Scientist: Let's work through a nanobody designed against an AlpA family transcriptional regulator from unclassified Acidovorax. Numbering simply runs along each chain.
The target sequence is MIDSTQHTLPQYNDSSLLRASDIFSTPRRRGVLPIGKTTFYRWVDKGLVPKGKKISGTPLWPYAVIRQLAEHLPQ
The starting nanobody is QVQLQESGGGLVEAGGSLRLSCLGSGLAFRIYDVGWFRQAPGKEREFVASIDMLGDTTNYADSVKGRFTISRDNAKNTVYLQMSSLKPEDTAVYYCAGRDLRGRVVWGQGTQVTVSS

Structure prediction before any mutation:
């Protein structure tokens, strides 16, 4: 049984800034998008997901941007 | 929630060219497969062209192959239909349609293309 933290997303608001690891999913950890790491970065490279804004060298994405995409993906 | 707005229709002489645009609202449009369809008066709506979300796969109706090109520009949130060598038979209302990865479909309101001889 997968523990509840791997299937329960943190409560974000639209201005929350997410790291890539908060966004993509793995078999053991649910991210905001039901897509894996490789697919997430391919979508960024192809412009399907906007580039993250670097803050202290770390690319970050507003939750509002990611939530908009999540609505149109299979759950 | 994604809305589609077609533009670029109009009156053009046979043999001419026209570019239609399908502007999508919001970033989610970038992960839609998009198609163009057309409907002439008294006829059923017919498929014209389609492009997948990655831009890797395109399809065309036999009647437009070699004359029409579909493309997309994710930076502008827009899908284009470049129409060349236009014929009076191409006269129709042109619609764009988008399908998300859940299979939900949205349609634009259409843009009139009229090809005069």
């Amino acid at each position: 049984m997968i523990d509840s933290t791997q299937h329960t997303l943190p409560q974000y608001n639209d201005s929350s800034l997410l790291r890539a690891s908060d966004i993509f999913s793995t078999p053991r950890r649910r991210g905001v998008l039901p897509i894996g790491k490789t697919t997430f970065y391919r979508w960024v490279d192809k412009g399907l997901v906007p580039k993250g804004k670097k803050i202290s060298g770390t690319p970050l994405w507003p939750y509002a941007v990611i939530r908009q995409l999540a609505e149109h993906l299979p759950q | 929630q994604v809305q589609l707005q077609e533009s670029g229709g109009g009156l053009v002489e046979a043999g001419g060219s026209l570019r239609l645009s399908c502007l999508g609202s919001g970033l989610a449009f970038r992960i839609y497969d998009v198609g163009w369809f057309r409907q002439a008066p008294g006829k059923e709506r017919e498929f014209v062209a389609s492009i997948d979300m990655l831009g890797d796969t395109t399809n065309y109706a036999d009647s437009v192959k070699g004359r029409f090109t579909i493309s997309r520009d994710n930076a502008k949130n827009t899908v284009y239909l470049q129409m060349s060598s236009l014929k009076p038979e191409d006269t129709a209302v042109y619609y764009c349609a988008g399908r998300d990865l859940r299979g939900r479909v949205v349609w634009g309101q259409g843009t009139q293309v009229t090809v005069s001889s």
How does the starting design sit?

Colleague: It covers a patch built from the target's helices and nearby loops. In CDR1, L27 touches target P50 and V65, I31 meets W43, L48 and L73, and Y32 stacks up against H72 and hydrogen-bonds to it. CDR2 offers M53 and L54 to target L48. CDR3 lays L101 over target W43, L73 and P74, while D100, R102 and R104 make polar contacts around H72 and its neighbors.

Scientist: How solid is all this?

Colleague: It is all computed: a model predicts the structures and judges binding from them, and nothing here has been measured.

Scientist: Then what's the binding verdict on L27P+G103R?

Colleague: L27 sits on target P50 and V65; G103, in CDR3, has no steady contact. The predicted verdict is favorable: stronger binding, so both substitutions carry forward. P27 now touches target V65 and Q68, and R30 gains P50, while M53 lets go of L48. R103 still has no steady contact. P27 stays nonpolar, which suits V65, but the contacts don't really explain the gain or say which substitution earns it.

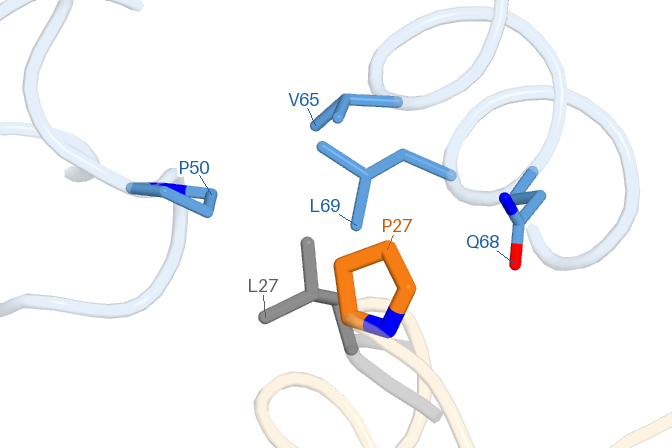
L27P beside target residues P50, V65, Q68 and L69, with the old side chain in gray, the new one in orange and the target in blue. Here and below, any dashes link polar atoms that lie close in one sampled model; the description keeps to bonds found in a majority of the models.

Scientist: If the G26M+L54V mutant were made, would it lose grip on the target?

Colleague: In the parent, G26 only grazes target Q68, and L54 rests on L48. Yes, the model expects its grip to loosen, by a lot, so the parent stands. No reliable placement emerges for the mutant, so there are no new contacts to read. M26 adds bulk where there was none and V54 is shorter than leucine; either might be to blame.

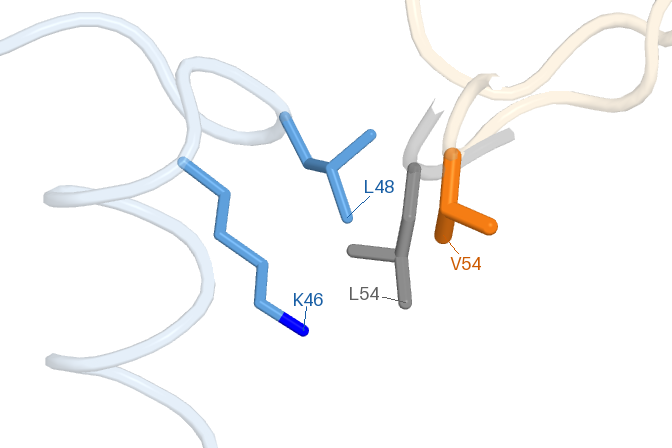
L54V in CDR2, with target residues K46 and L48.

Scientist: If Y32K+L101I were made, would you call the result a stronger or weaker binder?

Colleague: Y32 packs against target H72 and hydrogen-bonds to it. L101 covers W43, L73 and P74, and its backbone hydrogen-bonds with H72's. The prediction is weaker, by a wide margin, and the parent is kept. The model can't settle on how this mutant docks. K32 swaps an aromatic ring for a charged chain, a plausible cause, but I101 changes too and the two can't be separated.

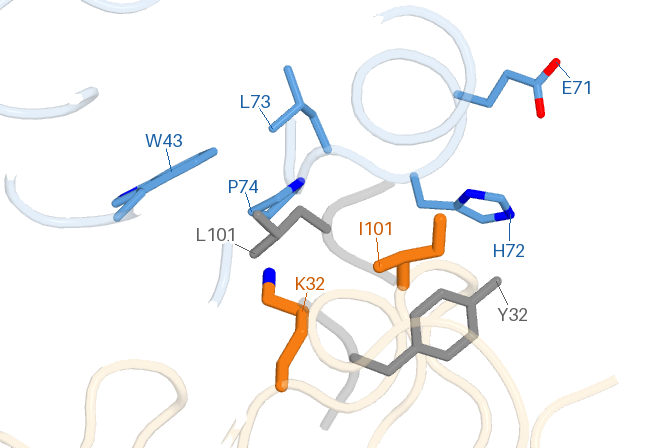
Y32K and L101I near target residues W43, E71, H72, L73 and P74.

Scientist: What consequence does P27L+D100S have for the binding of the nanobody to the target?

Colleague: P27 touches target V65 and Q68; D100 packs on H72 and hydrogen-bonds to it. None to speak of: predicted binding is about unchanged, and the parent stays. L27 reaches P50, V65 and L69, while the smaller S100 hardly meets H72. Elsewhere, D56 forms a salt bridge with target K46 and N74 hydrogen-bonds to that residue's backbone, but R30 loses P50, L101 loses its backbone bond with H72, and R104 loses its bond to E71's backbone. Gains and losses may simply offset.

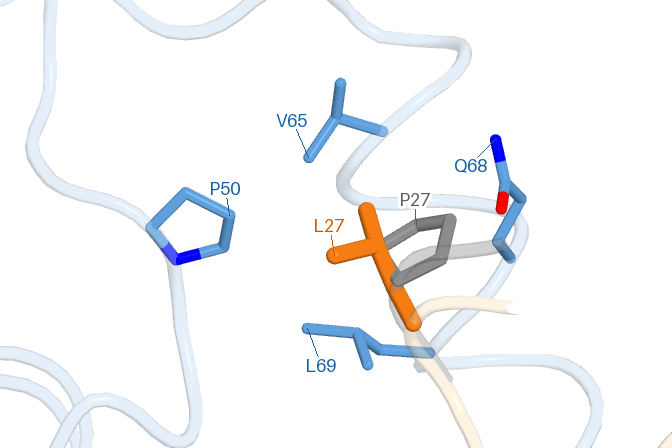
P27L with target residues P50, V65, Q68 and L69.

Scientist: Assuming the Y32H+D100Q mutant were built, would it beat the parent at binding the target?

Colleague: Both parent residues pack on target H72 and hydrogen-bond to it. Probably not; it is predicted to fall far short, and the parent remains. The docking comes out unresolved. Losing the charge at 100 is a weak explanation alone, since S100 also lacks it and held level beside P27L. H32, smaller and more polar than tyrosine, may matter more, though that is a guess.

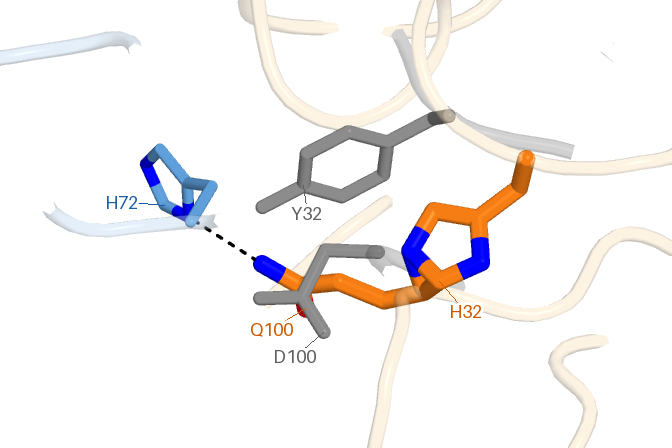
Y32H and D100Q around target residue H72.

Scientist: I was wondering whether L101G+R104E makes this a weaker binder of the target.

Colleague: L101 covers target W43, L73 and P74 and pairs backbone to backbone with H72. R104 hydrogen-bonds to H72 and to the backbone of E71. Yes, a much weaker binder by prediction, so the parent holds. The model finds no dependable pose. G101 removes the nonpolar side chain and E104 reverses a charge, so either loss could contribute.

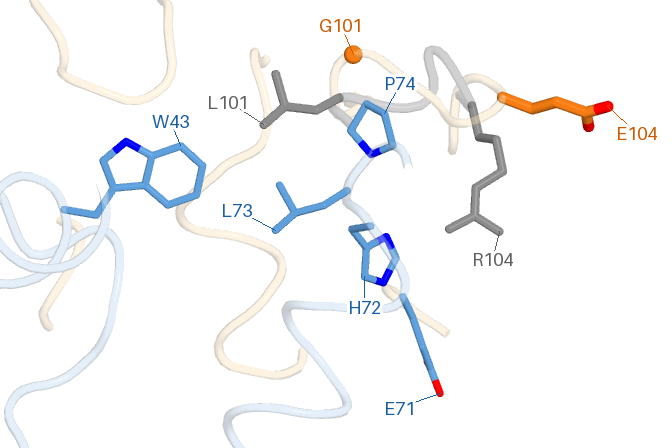
L101G and R104E, laid onto the earlier design's pose, with target residues W43, E71, H72, L73 and P74.

Scientist: What's the binding verdict on L101R+R102Y?

Colleague: L101 has the contacts just described. R102 packs on target H72, L73 and P74 and hydrogen-bonds to the backbone of E71. Unfavorable: binding is predicted to be far weaker, and the parent is unchanged. Again the interface can't be placed with confidence. R101 would put a charge against a largely nonpolar patch, while Y102 gives one up; I'd suspect the first, without proof.

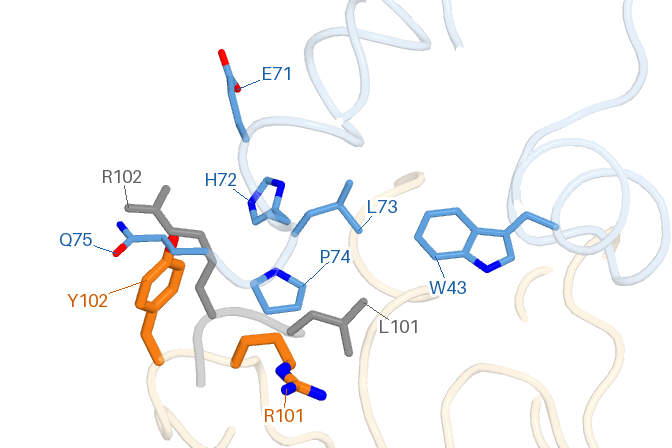
L101R and R102Y near target residues W43, E71, H72, L73, P74 and Q75.

Scientist: If the Y32D+L54V mutant were made, would its grip on the target change?

Colleague: Y32 packs on and hydrogen-bonds to target H72, and L54 sits on L48. Its grip would loosen greatly, the model says, and the parent stays. No trustworthy arrangement comes out. D32 replaces an aromatic ring with a small charged group, which may cost the packing on H72, but V54 shares the blame until they are separated.

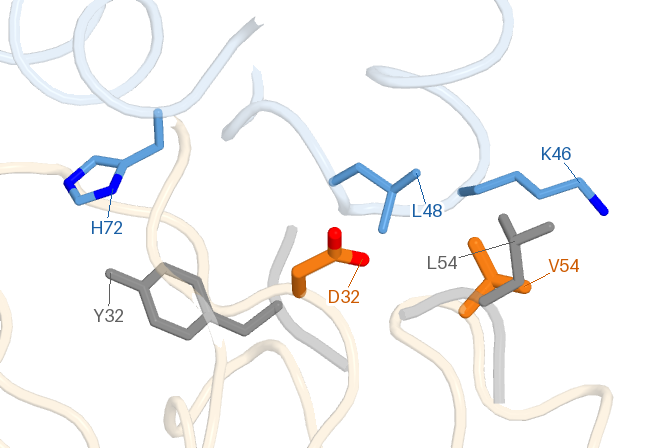
Y32D and L54V, laid onto the earlier design's pose, with target residues K46, L48 and H72.

Scientist: If R30K+D100R were made, would you call the result a stronger or weaker binder?

Colleague: R30 lies on target L48 and P50; D100 packs on H72 and hydrogen-bonds to it. Weaker, and the predicted drop is large, so the parent is retained. The mutant's pose stays uncertain. K30 keeps its positive charge, whereas R100 reverses one, so the reversal looks the likelier trouble.

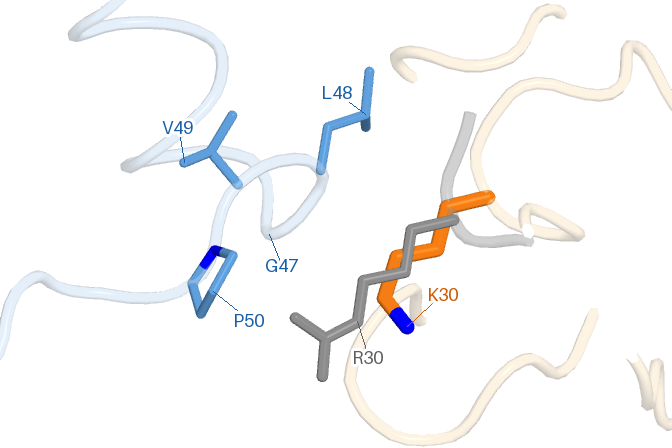
R30K beside target residues G47, L48, V49 and P50.

Scientist: What consequence does Y32F+L54Y have for the binding of the nanobody to the target?

Colleague: Y32 packs on target H72 and hydrogen-bonds to it; L54 touches only L48. Binding becomes far stronger by prediction, and both substitutions join the parent. F32 gives up the hydrogen bond but keeps its packing on H72. Y54 touches R42 and L48 and hydrogen-bonds to W43. The larger, partly polar side chain at 54 probably helps by reaching more of the target, though the two substitutions weren't tested apart.

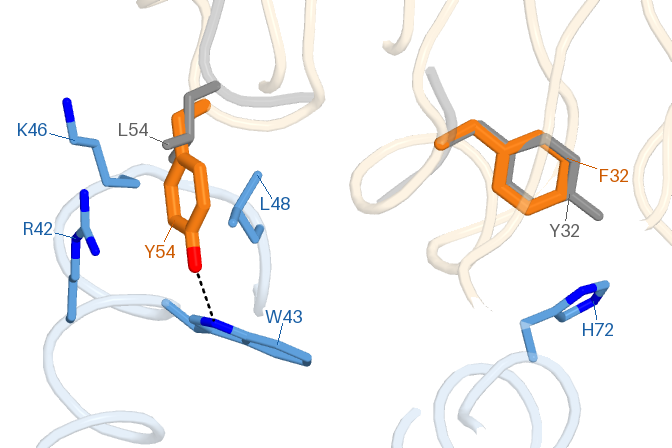
Y32F and L54Y with target residues R42, W43, K46, L48 and H72.

Scientist: Assuming the R30G+D56S mutant were built, would it beat the parent at binding the target?

Colleague: R30 now hydrogen-bonds to the backbone of target G47 and packs on L48 and P50. D56, in CDR2, forms salt bridges with R42 and K46. Probably not; it is expected to fall far short, and the parent stays. The model loses its hold on the pose. G30 has no side chain to offer and S56 has no charge for those two basic residues, so both changes plausibly hurt.

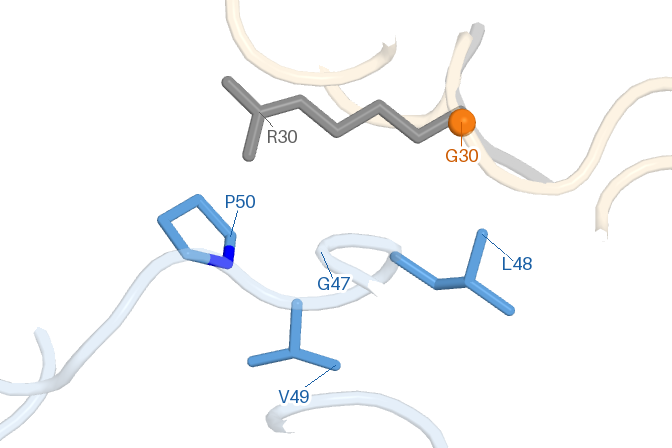
R30G, laid onto the earlier design's pose, with target residues G47, L48, V49 and P50.

Scientist: Does Y54F+L101I make this a weaker binder of the target?

Colleague: Y54 packs on target R42 and L48 and hydrogen-bonds to W43. L101 packs on L73 and P74 and keeps its backbone bond with H72. Yes, a much weaker binder, as modelled; the parent holds. No firm pose means no new contacts. F54 lacks the hydroxyl, and I101 is as greasy as leucine but branched differently. This is the second poor result containing L101I, which is suggestive, not conclusive.

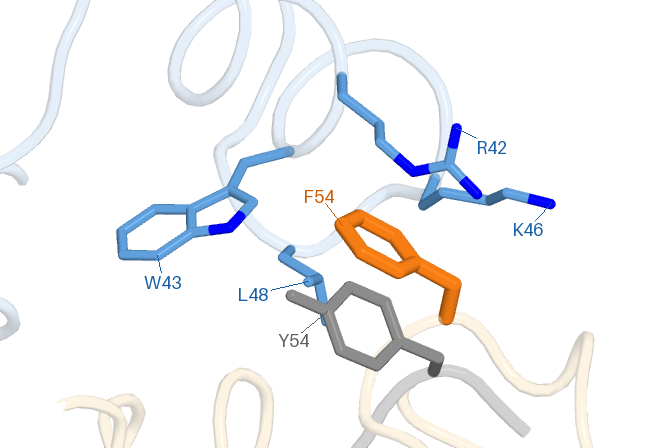
Y54F with target residues R42, W43, K46 and L48.

Scientist: What's the binding verdict on R30Y+D100E?

Colleague: R30 bonds to the backbone of target G47 and packs on L48 and P50; D100 packs on and hydrogen-bonds to H72. Unfavorable: much weaker predicted binding, with the parent kept. The docking can't be pinned down. E100 keeps the negative charge but is longer, and Y30 drops a positive one. If position 100 is involved, charge alone evidently doesn't secure it.

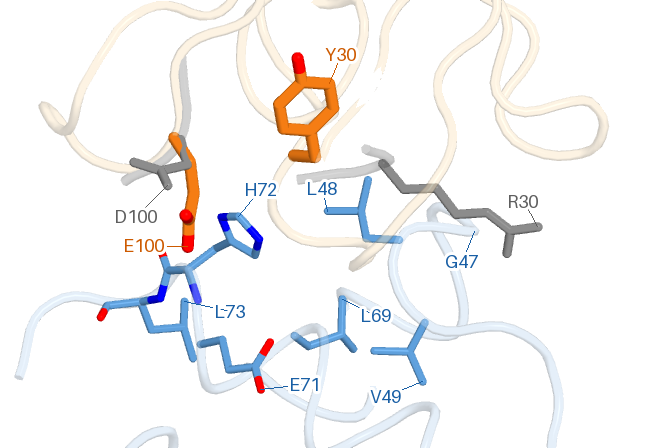
R30Y and D100E, laid onto the earlier design's pose, with target residues G47, L48, V49, L69, E71, H72 and L73.

Scientist: If the P27L+Y54L mutant were made, would it lose grip on the target?

Colleague: P27 touches target V65 and Q68; Y54 packs on R42 and L48 and hydrogen-bonds to W43. Yes, its predicted grip would loosen, plainly though not drastically, so the parent stays. L27 moves to P50 and V65, R30 loses P50, and L54 has only faint contact with K46 and L48. The smaller, nonpolar L54 is my main suspect, since P27L came out level beside D100S.

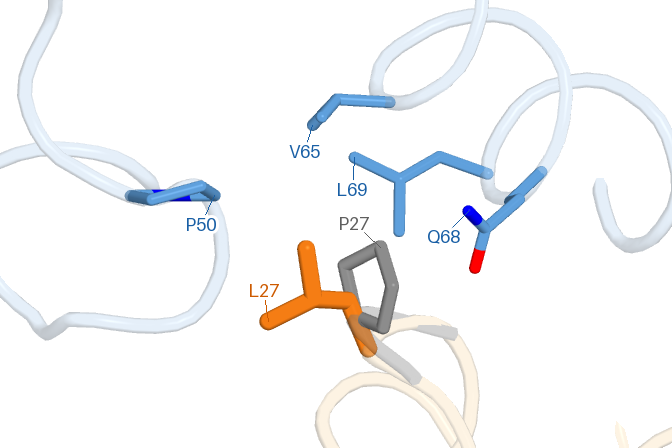
P27L with target residues P50, V65, Q68 and L69.

Scientist: If M53P+L101M were made, would you call the result a stronger or weaker binder?

Colleague: M53 packs on target W43. L101 packs on L73 and P74, with its backbone bonded to H72's. Stronger, by prediction, and both substitutions enter the parent. P53 moves to L48, and Y54 now also packs on W43. M101 covers W43 and L73 and keeps the backbone bond. A long, flexible, nonpolar side chain plausibly suits that spot, but the credit belongs to the pair.

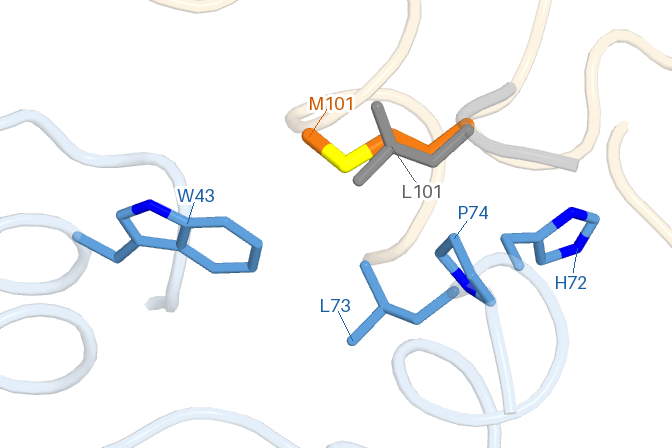
L101M with target residues W43, H72, L73 and P74.

Scientist: What consequence does P27S+A28S have for the binding of the nanobody to the target?

Colleague: P27 touches target V65 and Q68, and its neighbor A28 packs on L69 and H72. Binding becomes much weaker in the model, and the parent stays. Here contacts are visible: S27 touches only P50, while S28 packs on H72 and hydrogen-bonds to the backbones of Q68 and L69. Even with those bonds the mutant loses, perhaps because two polar residues replace nonpolar ones.

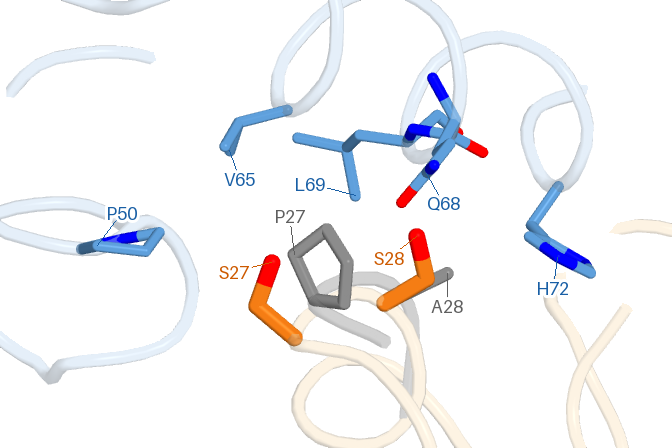
P27S and A28S with target residues P50, V65, Q68, L69 and H72.

Scientist: Assuming the Y54V+R102K mutant were built, would it beat the parent at binding the target?

Colleague: Y54 hydrogen-bonds to target R42 and W43 and packs on W43, K46 and L48. R102 packs on H72 and L73 and bonds to L73's backbone. Probably not; they're predicted to be about even, so the parent stays. V54 keeps only K46 and L48. K102 keeps the positive charge, bonds to E71's backbone and packs on H72, L73 and P74, which may make up the difference.

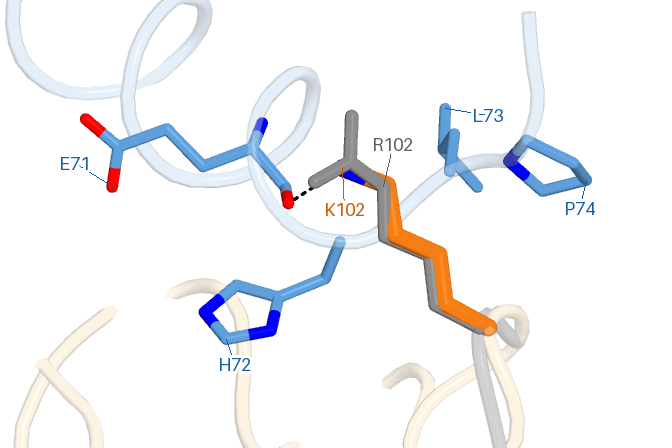
R102K with target residues E71, H72, L73 and P74.

Scientist: So which design ends up best?

Colleague: The parent as it now stands, with L27P, G103R, Y32F, L54Y, M53P and L101M. It is predicted to bind far more strongly than the starting design.
The final sequence is QVQLQESGGGLVEAGGSLRLSCLGSGPAFRIFDVGWFRQAPGKEREFVASIDPYGDTTNYADSVKGRFTISRDNAKNTVYLQMSSLKPEDTAVYYCAGRDMRRRVVWGQGTQVTVSS

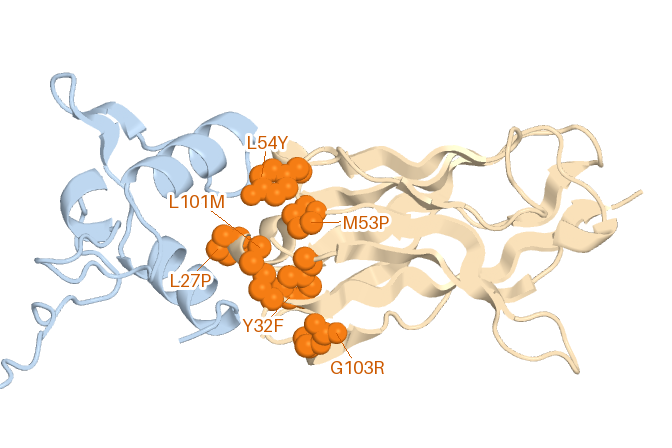
The whole final complex, with the target in pale blue, the nanobody in pale orange and the side chains that differ from the start as orange spheres.

Scientist: What does this target want from a binder?

Colleague: The predictions favor a nonpolar core with polar contacts around it. At 101, facing target W43 and L73, they favor leucine or methionine; isoleucine, glycine and arginine all appear in much weaker mutants. At 32, against H72, they favor an aromatic ring, with phenylalanine in the best design; lysine, histidine and aspartate each sit in mutants that fall well behind. At 27, proline or leucine serves near V65, and swapping both 27 and 28 to serine is best avoided.

Scientist: And the polar positions?

Colleague: Keep R30 by G47, L48 and P50, since lysine, glycine and tyrosine all appear in poor mutants. Keep a positive charge at 102, and R104 near E71 and H72. D56 can pair with R42 and K46. At 100, aspartate is the safest choice; serine is tolerated beside P27L, while glutamine, glutamate and arginine all come with large losses. At 54, tyrosine reaches the most target residues, yet valine holds level beside R102K, so it is helpful rather than essential. Nearly all of this comes from paired substitutions, so the single-position lessons remain leads, and whether any of these designs really binds is unknown.